# Mutating a nanobody against a bacterial DUF3786 domain-containing protein

Target sequence: MLYNRCSEVDENFWRDLAQADPEDILQRTGVRRNHNALHIPYFNRELVVDQEQRRIFLADAPADEPGFRRCLITLLYLLLIDKSALGPPVSPLELPGATMFFQQSGPHAIPSAPLEERFGRDLPGFLEVGRRLGAETRAGGDAALAFRVFPGLTVEVILWLADDEFPAQVSFTVPAQLHRFWQHDAVLGLLGVVVKELLQADTPAAK

Starting nanobody (VHH) sequence: EVQLVESGGGVVQPGGSLRLSCVASRIKLYYLDIAWYRQTPGNQRDWLATIGVMGKLEYADSVKGRFTVSRDNAKNTVYLQMNSLRPEDTALYYCRDVNTDYWGQGTLVTVSS

Structure prediction before any mutation:
């Protein structure tokens, strides 16, 4: 489908990154720079952003082709985020303008359903994928996990298990003030990245 | 603070086509969630389509298959290509940054024989 690969990210984002002041990027985000590469903590791993080759890859799996969504939110993080201006956890629905963008169903729905389906009756499995991704525990629900996607950009995932009367429920938090830096489609993209990482960590490859 | 200007409206026969333009100054459109709306007199604005910063395209059922949104970053422009136009598509058309309350003047589309 349209926008499946990292190479499909609009070249203007790369051009903007190349024109940006490197010291400003470092100050706003705290990422590490080595010549033409930026090194960004990503969950409990590291992304490398190679500006010369216009590639974004995991340091420990450089041949693994990243998806469009992960690549674009990485560039938007470097270009736009000031981590010192982000606030405490809030629902994405509490961000200003969110109710005009997010819908209860369809493409603009907060993507809780895949996690509810997978973990809604499997608390040990939820906690295990949290451990694999380096999440910290939080109070809330039957379990809540905090995933550091990038420095200062933590997403919490809060799980209420299904029971005889009620289906499972998953909710998310993002840092307050994120709307100052990102449009809500990017916030949705961030949540999608978190969902994908959890589901991928749930199925450890035989490798 | 961001001004988006609509243009390209006009009079067209049923079954015809028009391409509307949404042009920004002072901001790069590829950083924005941009949506198209239309309004008939005395009614609320109806959402038609959205192109988000992540590239996700969405269309209202009433226009799906007939309308297409695209973006030309070199011209800092978002387009609404309208095909197979019907008299009920007659309206004032707007583009908007989804995250603001600003509405421009719009561009009028009239579909009549």
């Amino acid at each position: 489908m349209l926008y499946n690969r990292c190479s499909e990210v609009d070249e203007n984002f790369w051009r903007d990154l190349a024109q940006a002041d490197p010291e400003d990027i470092l100050q706003r985000t705290g990422v590490r720079r080595n010549h033409n590469a930026l090194h960004i903590p990503y969950f409990n791993r590291e992304l490398v952003v190679d500006q010369e080759q216009r590639r974004i890859f995991l340091a420990d799996a450089p041949a693994d082709e990243p998806g469009f969504r992960r690549c674009l939110i990485t560039l938007l993080y470097l270009l736009l985020i000031d981590k010192s201006a982000l606030g405490p956890p809030v629902s994405p629905l509490e961000l200003p303008g969110a109710t005009m963008f997010f819908q209860q169903s369809g493409p603009h729905a907060i993507p809780s359903a895949p996690l509810e389906e997978r973990f809604g009756r499997d608390l040990p499995g939820f906690l295990e994928v949290g451990r694999r991704l380096g999440a910290e525990t939080r109070a809330g629900g039957d379990a809540a996990l905090a995933f550091r996607v990038f420095p200062g950009l933590t997403v919490e995932v809060i799980l209420w298990l299904a029971d005889d009367e009620f289906p499972a429920q998953v909710s998310f938090t993002v840092p307050a003030q994120l709307h100052r830096f990102w449009q809500h489609d990017a916030v949705l993209g961030l949540l999608g990245v978190v969902v994908k990482e959890l589901l991928q960590a749930d199925t450890p490859a035989a490798k | 603070e961001v001004q988006l200007v609509e243009s390209g409206g006009g009079v067209v026969q049923p079954g015809g086509s028009l391409r509307l333009s949404c042009v920004a100054s002072r901001i790069k459109l590829y950083y924005l969630d941009i949506a198209w709306y239309r309004q008939t007199p005395g009614n609320q604005r109806d959402w038609l389509a959205t192109i988000g910063v992540m590239g996700k395209l969405e269309y209202a059922d009433s226009v799906k298959g007939r309308f297409t949104v695209s973006r030309d970053n070199a011209k800092n422009t978002v387009y609404l290509q309208m095909n197979s136009l019907r008299p009920e598509d007659t309206a004032l058309y707007y583009c908007r940054d989804v995250n603001t309350d600003y509405w421009g003047q719009g561009t009028l589309v009239t579909v009549s024989s």

The site on this DUF3786 protein combines helices and loops. Its helices present hydrophobic side chains, including F13, L72, I73, L76, L79, L80, M100 and F101, alongside acidic D16 and D185. Its loops contribute Y3, D10, P107, H108 and Q183, among others. In the starting complex, the binder's CDR1 lies against target F13 and D16 and reaches Q183 to D185, CDR2 extends from target L72 to H108, and CDR3 meets target M100, F101, Q183 and H184.

All structures and effects described here come from computational prediction and assessment of the interface, not from measurement. Residues are numbered sequentially along each chain, without an antibody numbering scheme. Each variant is made from, and compared with, the current lead, meaning the best design up to that point.

## G to N at position 52 and G to E at position 55

This CDR2 variant ranks far lower than the starting design. Both glycines only graze the target. Binder N52 now rests on target D185, while E55 brings a negative charge close to target D10. Binder R71 gains a salt bridge to D10, but T50, V53 and M54 each lose some packing. Charge repulsion or reduced loop flexibility could be responsible, and the two mutations cannot be separated.

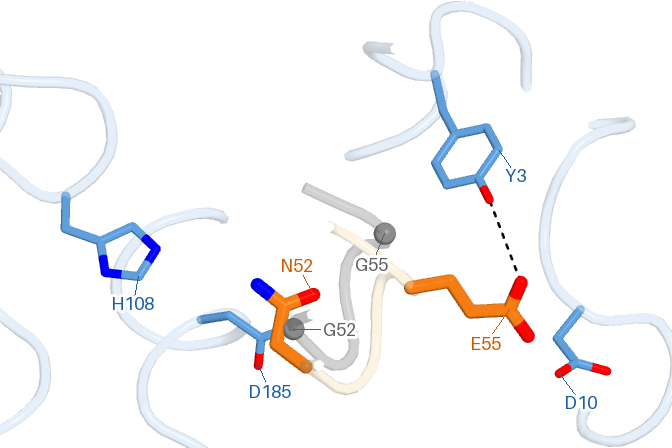
G to N at position 52 and G to E at position 55 near target D10 and D185, with old side chains gray, new ones orange and target residues blue. These views use one predicted model apiece and draw its polar contacts as dashes; the text goes by what most predictions agree on, which may be fewer bonds.

## Y to K at position 30 and G to L at position 52

The predicted effect is strongly negative. In CDR1, K30 keeps the tyrosine's packing against target N12 and F13, hydrogen-bonds to the N12 backbone and forms a salt bridge with D16. In CDR2, L52 lies against target D185, but neighbouring V53 loses its backbone hydrogen bond to that residue, and binder contacts with target P107 and H108 thin out. Either the missing ring or a displaced CDR2 could outweigh the new salt bridge.

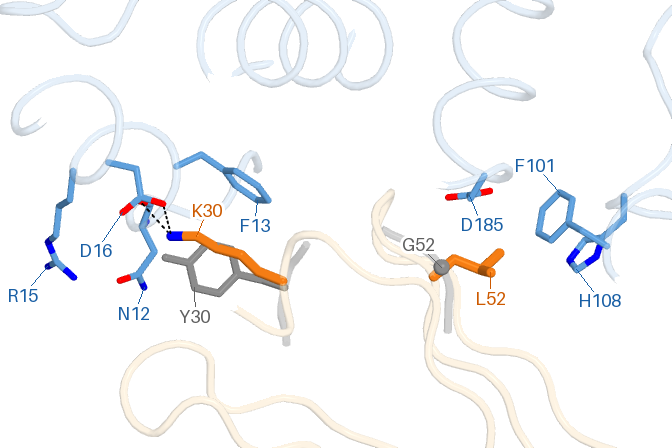
Y to K at position 30 and G to L at position 52, with target N12, F13, D16 and D185.

## K to G at position 56

This variant ranks higher and becomes the current lead. The CDR2 lysine packs against target P107, whereas glycine only skims H108 and D185. Framework residue N73 adds packing against target D10. The contacts do not readily explain the gain, although a position without a side chain may let the loop settle more comfortably.

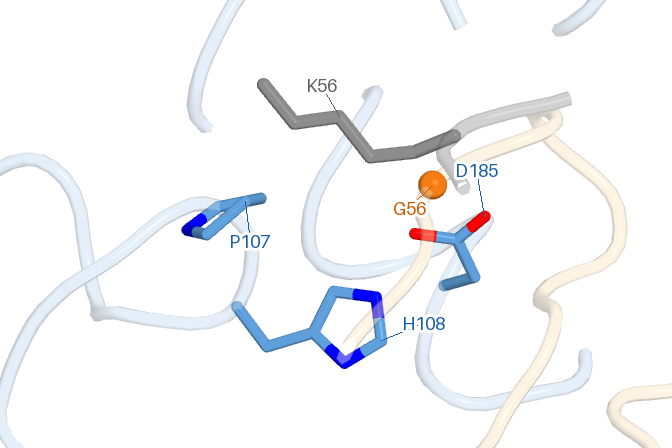
K to G at position 56, beside target P107, H108 and D185.

## D to W at position 33 and E to S at position 58

The nanobody is predicted to bind much more weakly with this pair. In CDR1, W33 spreads across target F101, H108, Q183 and D185 and removes an acid from beside D185, but gives up the aspartate's hydrogen bonds to the backbone of H184 and D185. In CDR2, the short S58 hardly reaches target P107 and H108, against which glutamate packs. Binder T50, V53 and N73 also lose contacts. The indole may be too bulky for this polar spot, though the loss of E58 could matter as much.

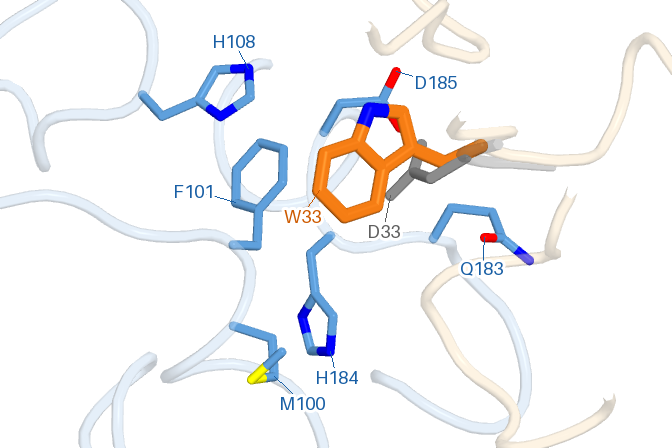
D to W at position 33, with target F101, H108, Q183, H184 and D185.

## K to T at position 28

The mutation ranks lower. Binder K28, in CDR1, packs against target D16 and forms a salt bridge with it, while threonine makes no lasting contact. A short, neutral side chain can neither reach the acid nor complement its charge, which probably explains the decline.

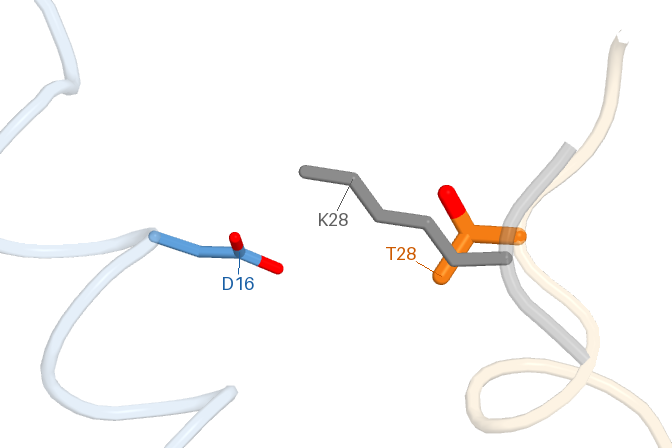
K to T at position 28, near target D16.

## L to A at position 29

The ranking is essentially unchanged, and the mutation is not kept. Neither side chain at this CDR1 position engages the target consistently. Binder N73 loses its packing against target D10, apparently at little cost.

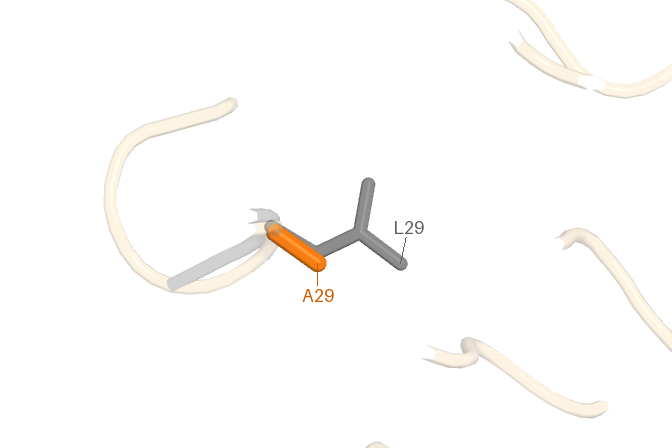
L to A at position 29, with no target residue close enough to be drawn.

## Y to S at position 31 and M to I at position 54

This variant ranks far lower, and no reliable binding arrangement is predicted for it. In the current lead, Y31 of CDR1 lies against target F13, L76, L79 and L80 and hydrogen-bonds to D16. M54 of CDR2 reaches across target R69, L72, I73, D185 and A186. Serine is too small to cover the first surface, and branched isoleucine may fit the second poorly, but the new contacts are unknown and neither mutation can be singled out.

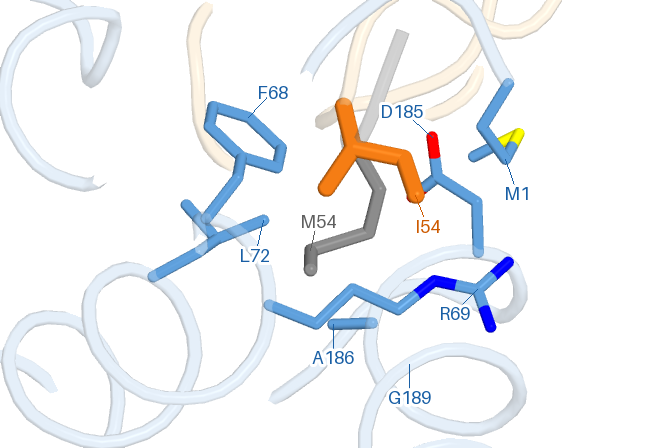
M to I at position 54, among target R69, L72, D185 and A186.

## I to M at position 51 and G to D at position 55

The predicted effect of these CDR2 mutations is negative. Position 51 makes no stable target contact with either side chain. D55 packs against target Y3, which glycine merely brushes, and binder N73 loses its packing on target D10. Both variants with an acid at position 55 fare poorly, suggesting that glycine suits this place near an acidic surface, although each includes a second mutation.

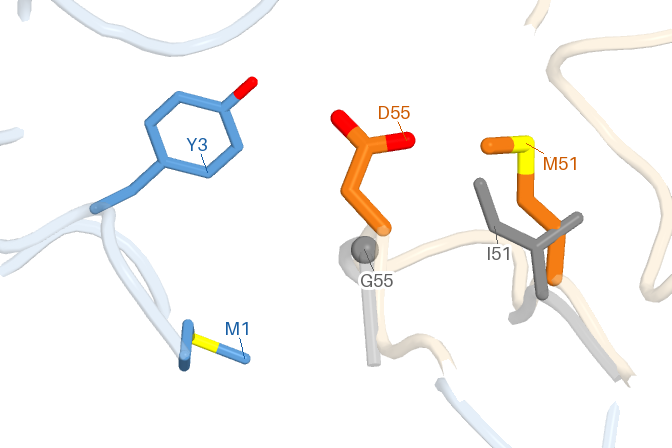
I to M at position 51 and G to D at position 55, with target M1 and Y3.

## R to Q at position 96

The predicted effect is neutral, so arginine stays. In the current lead, this CDR3 residue makes only marginal contact with target M100, and glutamine makes none that persists. Little seems to depend on that contact.

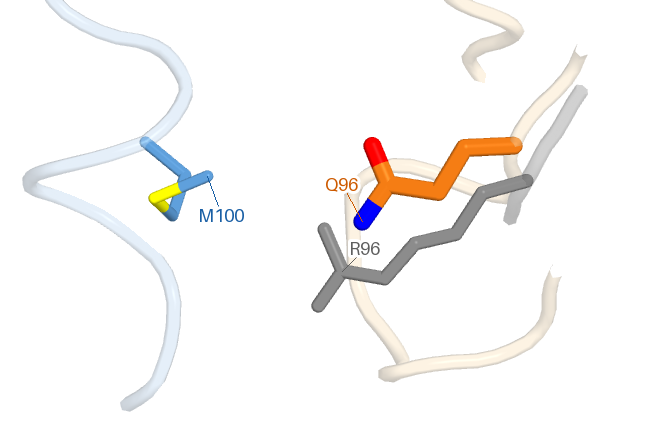
R to Q at position 96, near target M100.

## Y to H at position 30

This variant ranks about level with the current lead and is set aside. Histidine preserves the packing against target N12 and F13 and the hydrogen bond to D16, losing only the packing against D16. A smaller ring with a hydrogen-bond donor appears able to do the tyrosine's job.

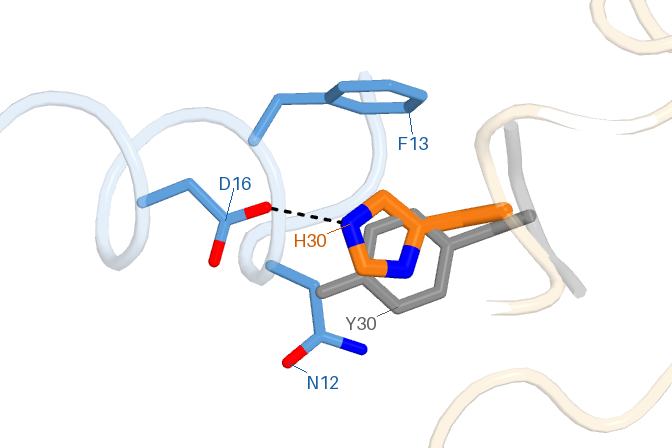
Y to H at position 30, against target N12, F13 and D16.

## V to N at position 53 and G to L at position 56

Predicted binding is much weaker. Binder N53 retains the backbone hydrogen bond to target D185 but exchanges valine's packing on D185 and A186 for contact with F13. L56 presses against target H108 and D185. Binder M54 loses target I73 and gains G189, while T50 and N73 also lose contacts. This pattern suggests a shifted CDR2 and fits a preference for glycine at 56, though the polar residue at 53 may contribute.

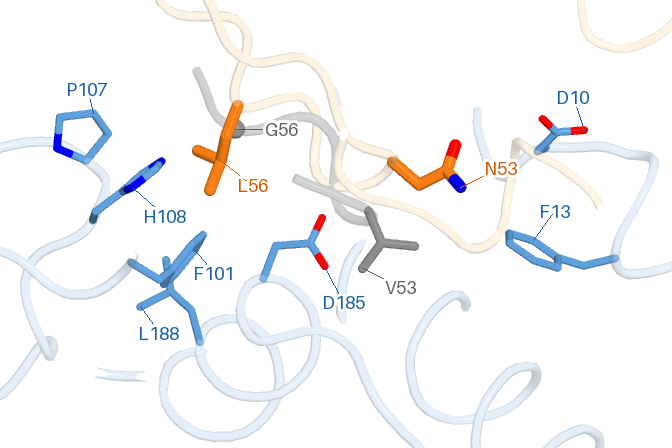
V to N at position 53 and G to L at position 56, with target F13, H108 and D185.

## L to A at position 29 and D to S at position 33

The pair ranks higher, and both mutations pass into the current lead. A29 remains out of steady contact. S33 keeps the backbone hydrogen bond and packing with target Q183 and hydrogen-bonds to D185, without placing a negative charge beside it. Binder R71 gains a salt bridge to target D10, W47 meets target Q104, and V53 moves its packing from target D185 and A186 to Q183, while T50 leaves target H108. Because alanine at 29 is neutral on its own, serine is the likelier source of the gain, plausibly by relieving repulsion.

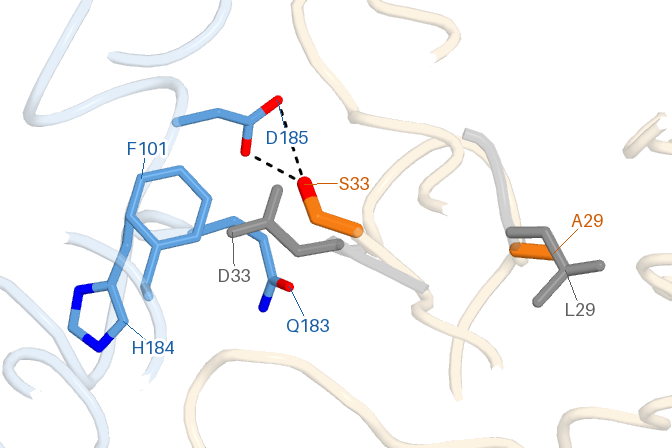
L to A at position 29 and D to S at position 33, with target Q183, H184 and D185.

## V to L at position 53

Leucine is predicted to bind more weakly. It keeps valine's backbone hydrogen bond to target D185 and its packing on Q183, and adds packing on D185. However, binder S33 loses packing on target Q183, W47 leaves target Q104, and M54 trades target I73 for F68. The longer side chain seems to enlarge its own contact at its neighbours' expense.

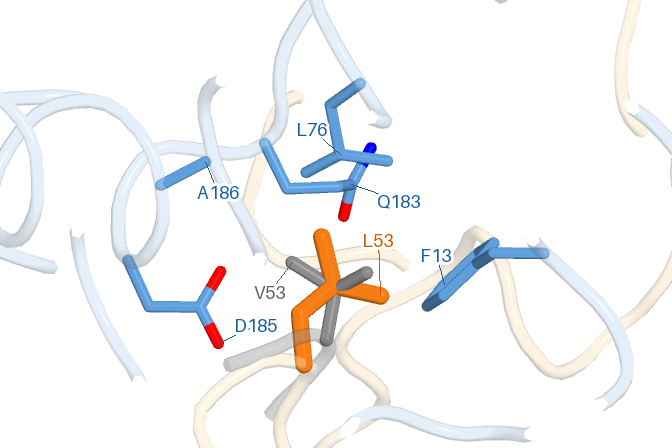
V to L at position 53, near target L76, Q183 and D185.

## Y to R at position 31 and D to N at position 101

The predicted effect is strongly negative, and the complex cannot be modelled with confidence. Binder D101, in CDR3, scarcely contacts target G97 in the current lead, whereas Y31 covers the hydrophobic patch around target F13 and L76. A charged arginine on that patch is the more plausible cause, but this pair does not isolate it.

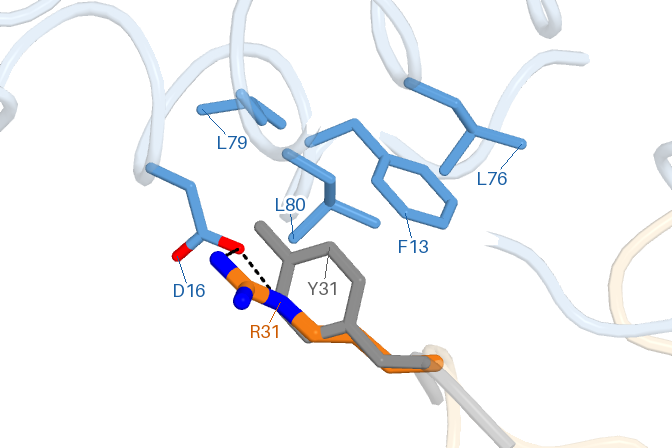
Y to R at position 31, with target F13, D16, L76, L79 and L80.

## Y to K at position 31

Alone, this mutation ranks far lower. Lysine forms a salt bridge with target D16 but loses all of the tyrosine's packing on F13, L76, L79 and L80. Binder N73 gains a hydrogen bond to target D10, while R71 and W47 lose their contacts with target D10 and Q104. Charge pairing evidently does not compensate for uncovering the hydrophobic patch, a reading that also fits the serine and arginine variants.

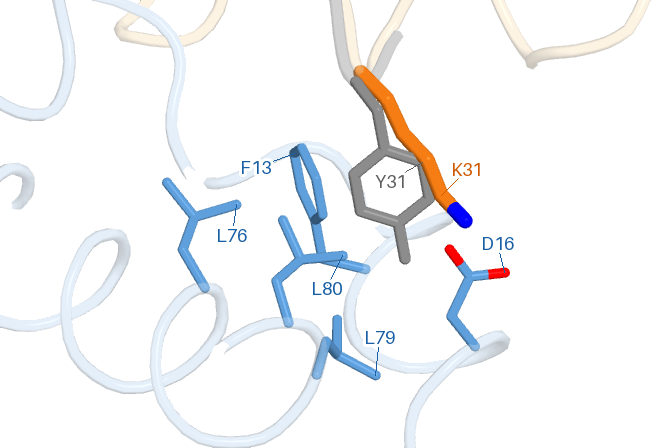
Y to K at position 31, with target F13, D16, L76, L79 and L80.

## K to R at position 28 and T to D at position 100

The ranking barely moves, and neither mutation is retained. In this lead, K28 no longer holds a steady contact with the target, and arginine makes none either. In CDR3, D100 just reaches target G97, where threonine has no regular partner. Both positions appear peripheral in this arrangement.

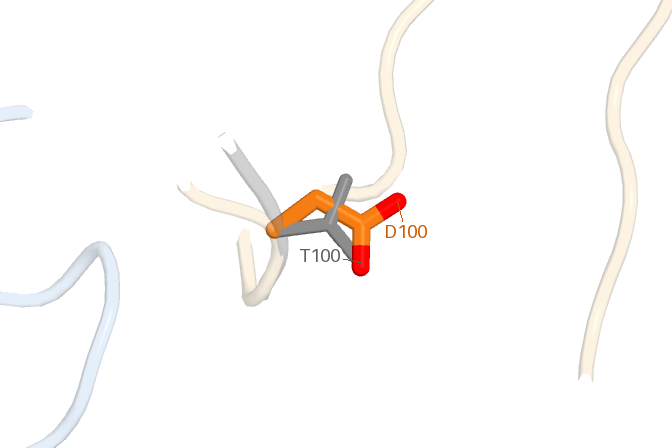
T to D at position 100, with no target residue close enough to be drawn.

## T to I at position 50 and G to L at position 52

This CDR2 variant is predicted to bind more tightly and becomes the current lead. Position 50 exchanges a glancing contact with target Q104 for one with F101. L52 packs against target F101 and D185, where glycine only grazes D185. Added hydrophobic contact with F101 is a reasonable explanation, though neither mutation is isolated. The earlier variant carrying L52 ranks far lower, but it also has K30 and lacks G56, A29, S33 and I50, so the value of leucine may depend on its surroundings.

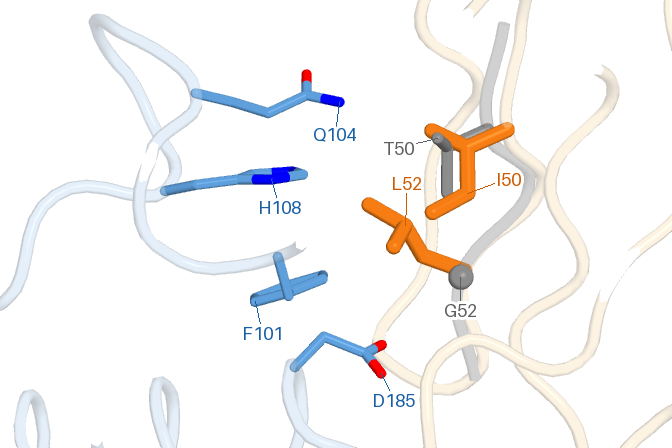
T to I at position 50 and G to L at position 52, with target F101, Q104 and D185.

## The resulting design and what the target favors

The best design ranks far higher than the start and has a confidently predicted interface. It carries L to A at position 29, D to S at position 33, T to I at position 50, G to L at position 52 and K to G at position 56.

Final sequence: EVQLVESGGGVVQPGGSLRLSCVASRIKAYYLSIAWYRQTPGNQRDWLAIILVMGGLEYADSVKGRFTVSRDNAKNTVYLQMNSLRPEDTALYYCRDVNTDYWGQGTLVTVSS

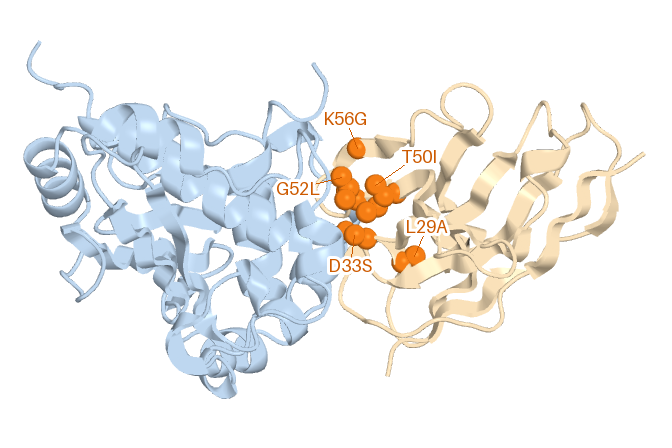
The whole final complex, with the target pale blue, the binder pale orange and the side chains that differ from the start as orange spheres.

In CDR1, the predictions favor tyrosine at position 31, covering target F13, L76, L79 and L80 while hydrogen-bonding to D16. Position 30 accepts either tyrosine or histidine. Position 33 appears best served by a small, neutral hydrogen-bond donor beside target Q183 and D185. Lysine at 28 outranks threonine in a lead where it reaches target D16.

In CDR2, they favor hydrophobic residues at 50 and 52 together, facing target F101, compact valine at 53 and glycine at 56. Binder M54, spread over target L72 and I73, and E58, against target H108, persist throughout, although neither is tested alone. The backbone of 53 and 54 hydrogen-bonds to target D185. Elsewhere, binder R71 pairs with target D10, V98 packs on target F101, and N99 hydrogen-bonds to target H179, W182 and H184.

The predictions most clearly disfavor trading the ring at 31 for a charge, and they also count against lengthening the side chain at 53. With less certainty, they argue against acids at 33 and 55 and against bulk at 33 and 56. Additional contacts seem to help only when the neighbouring ones survive.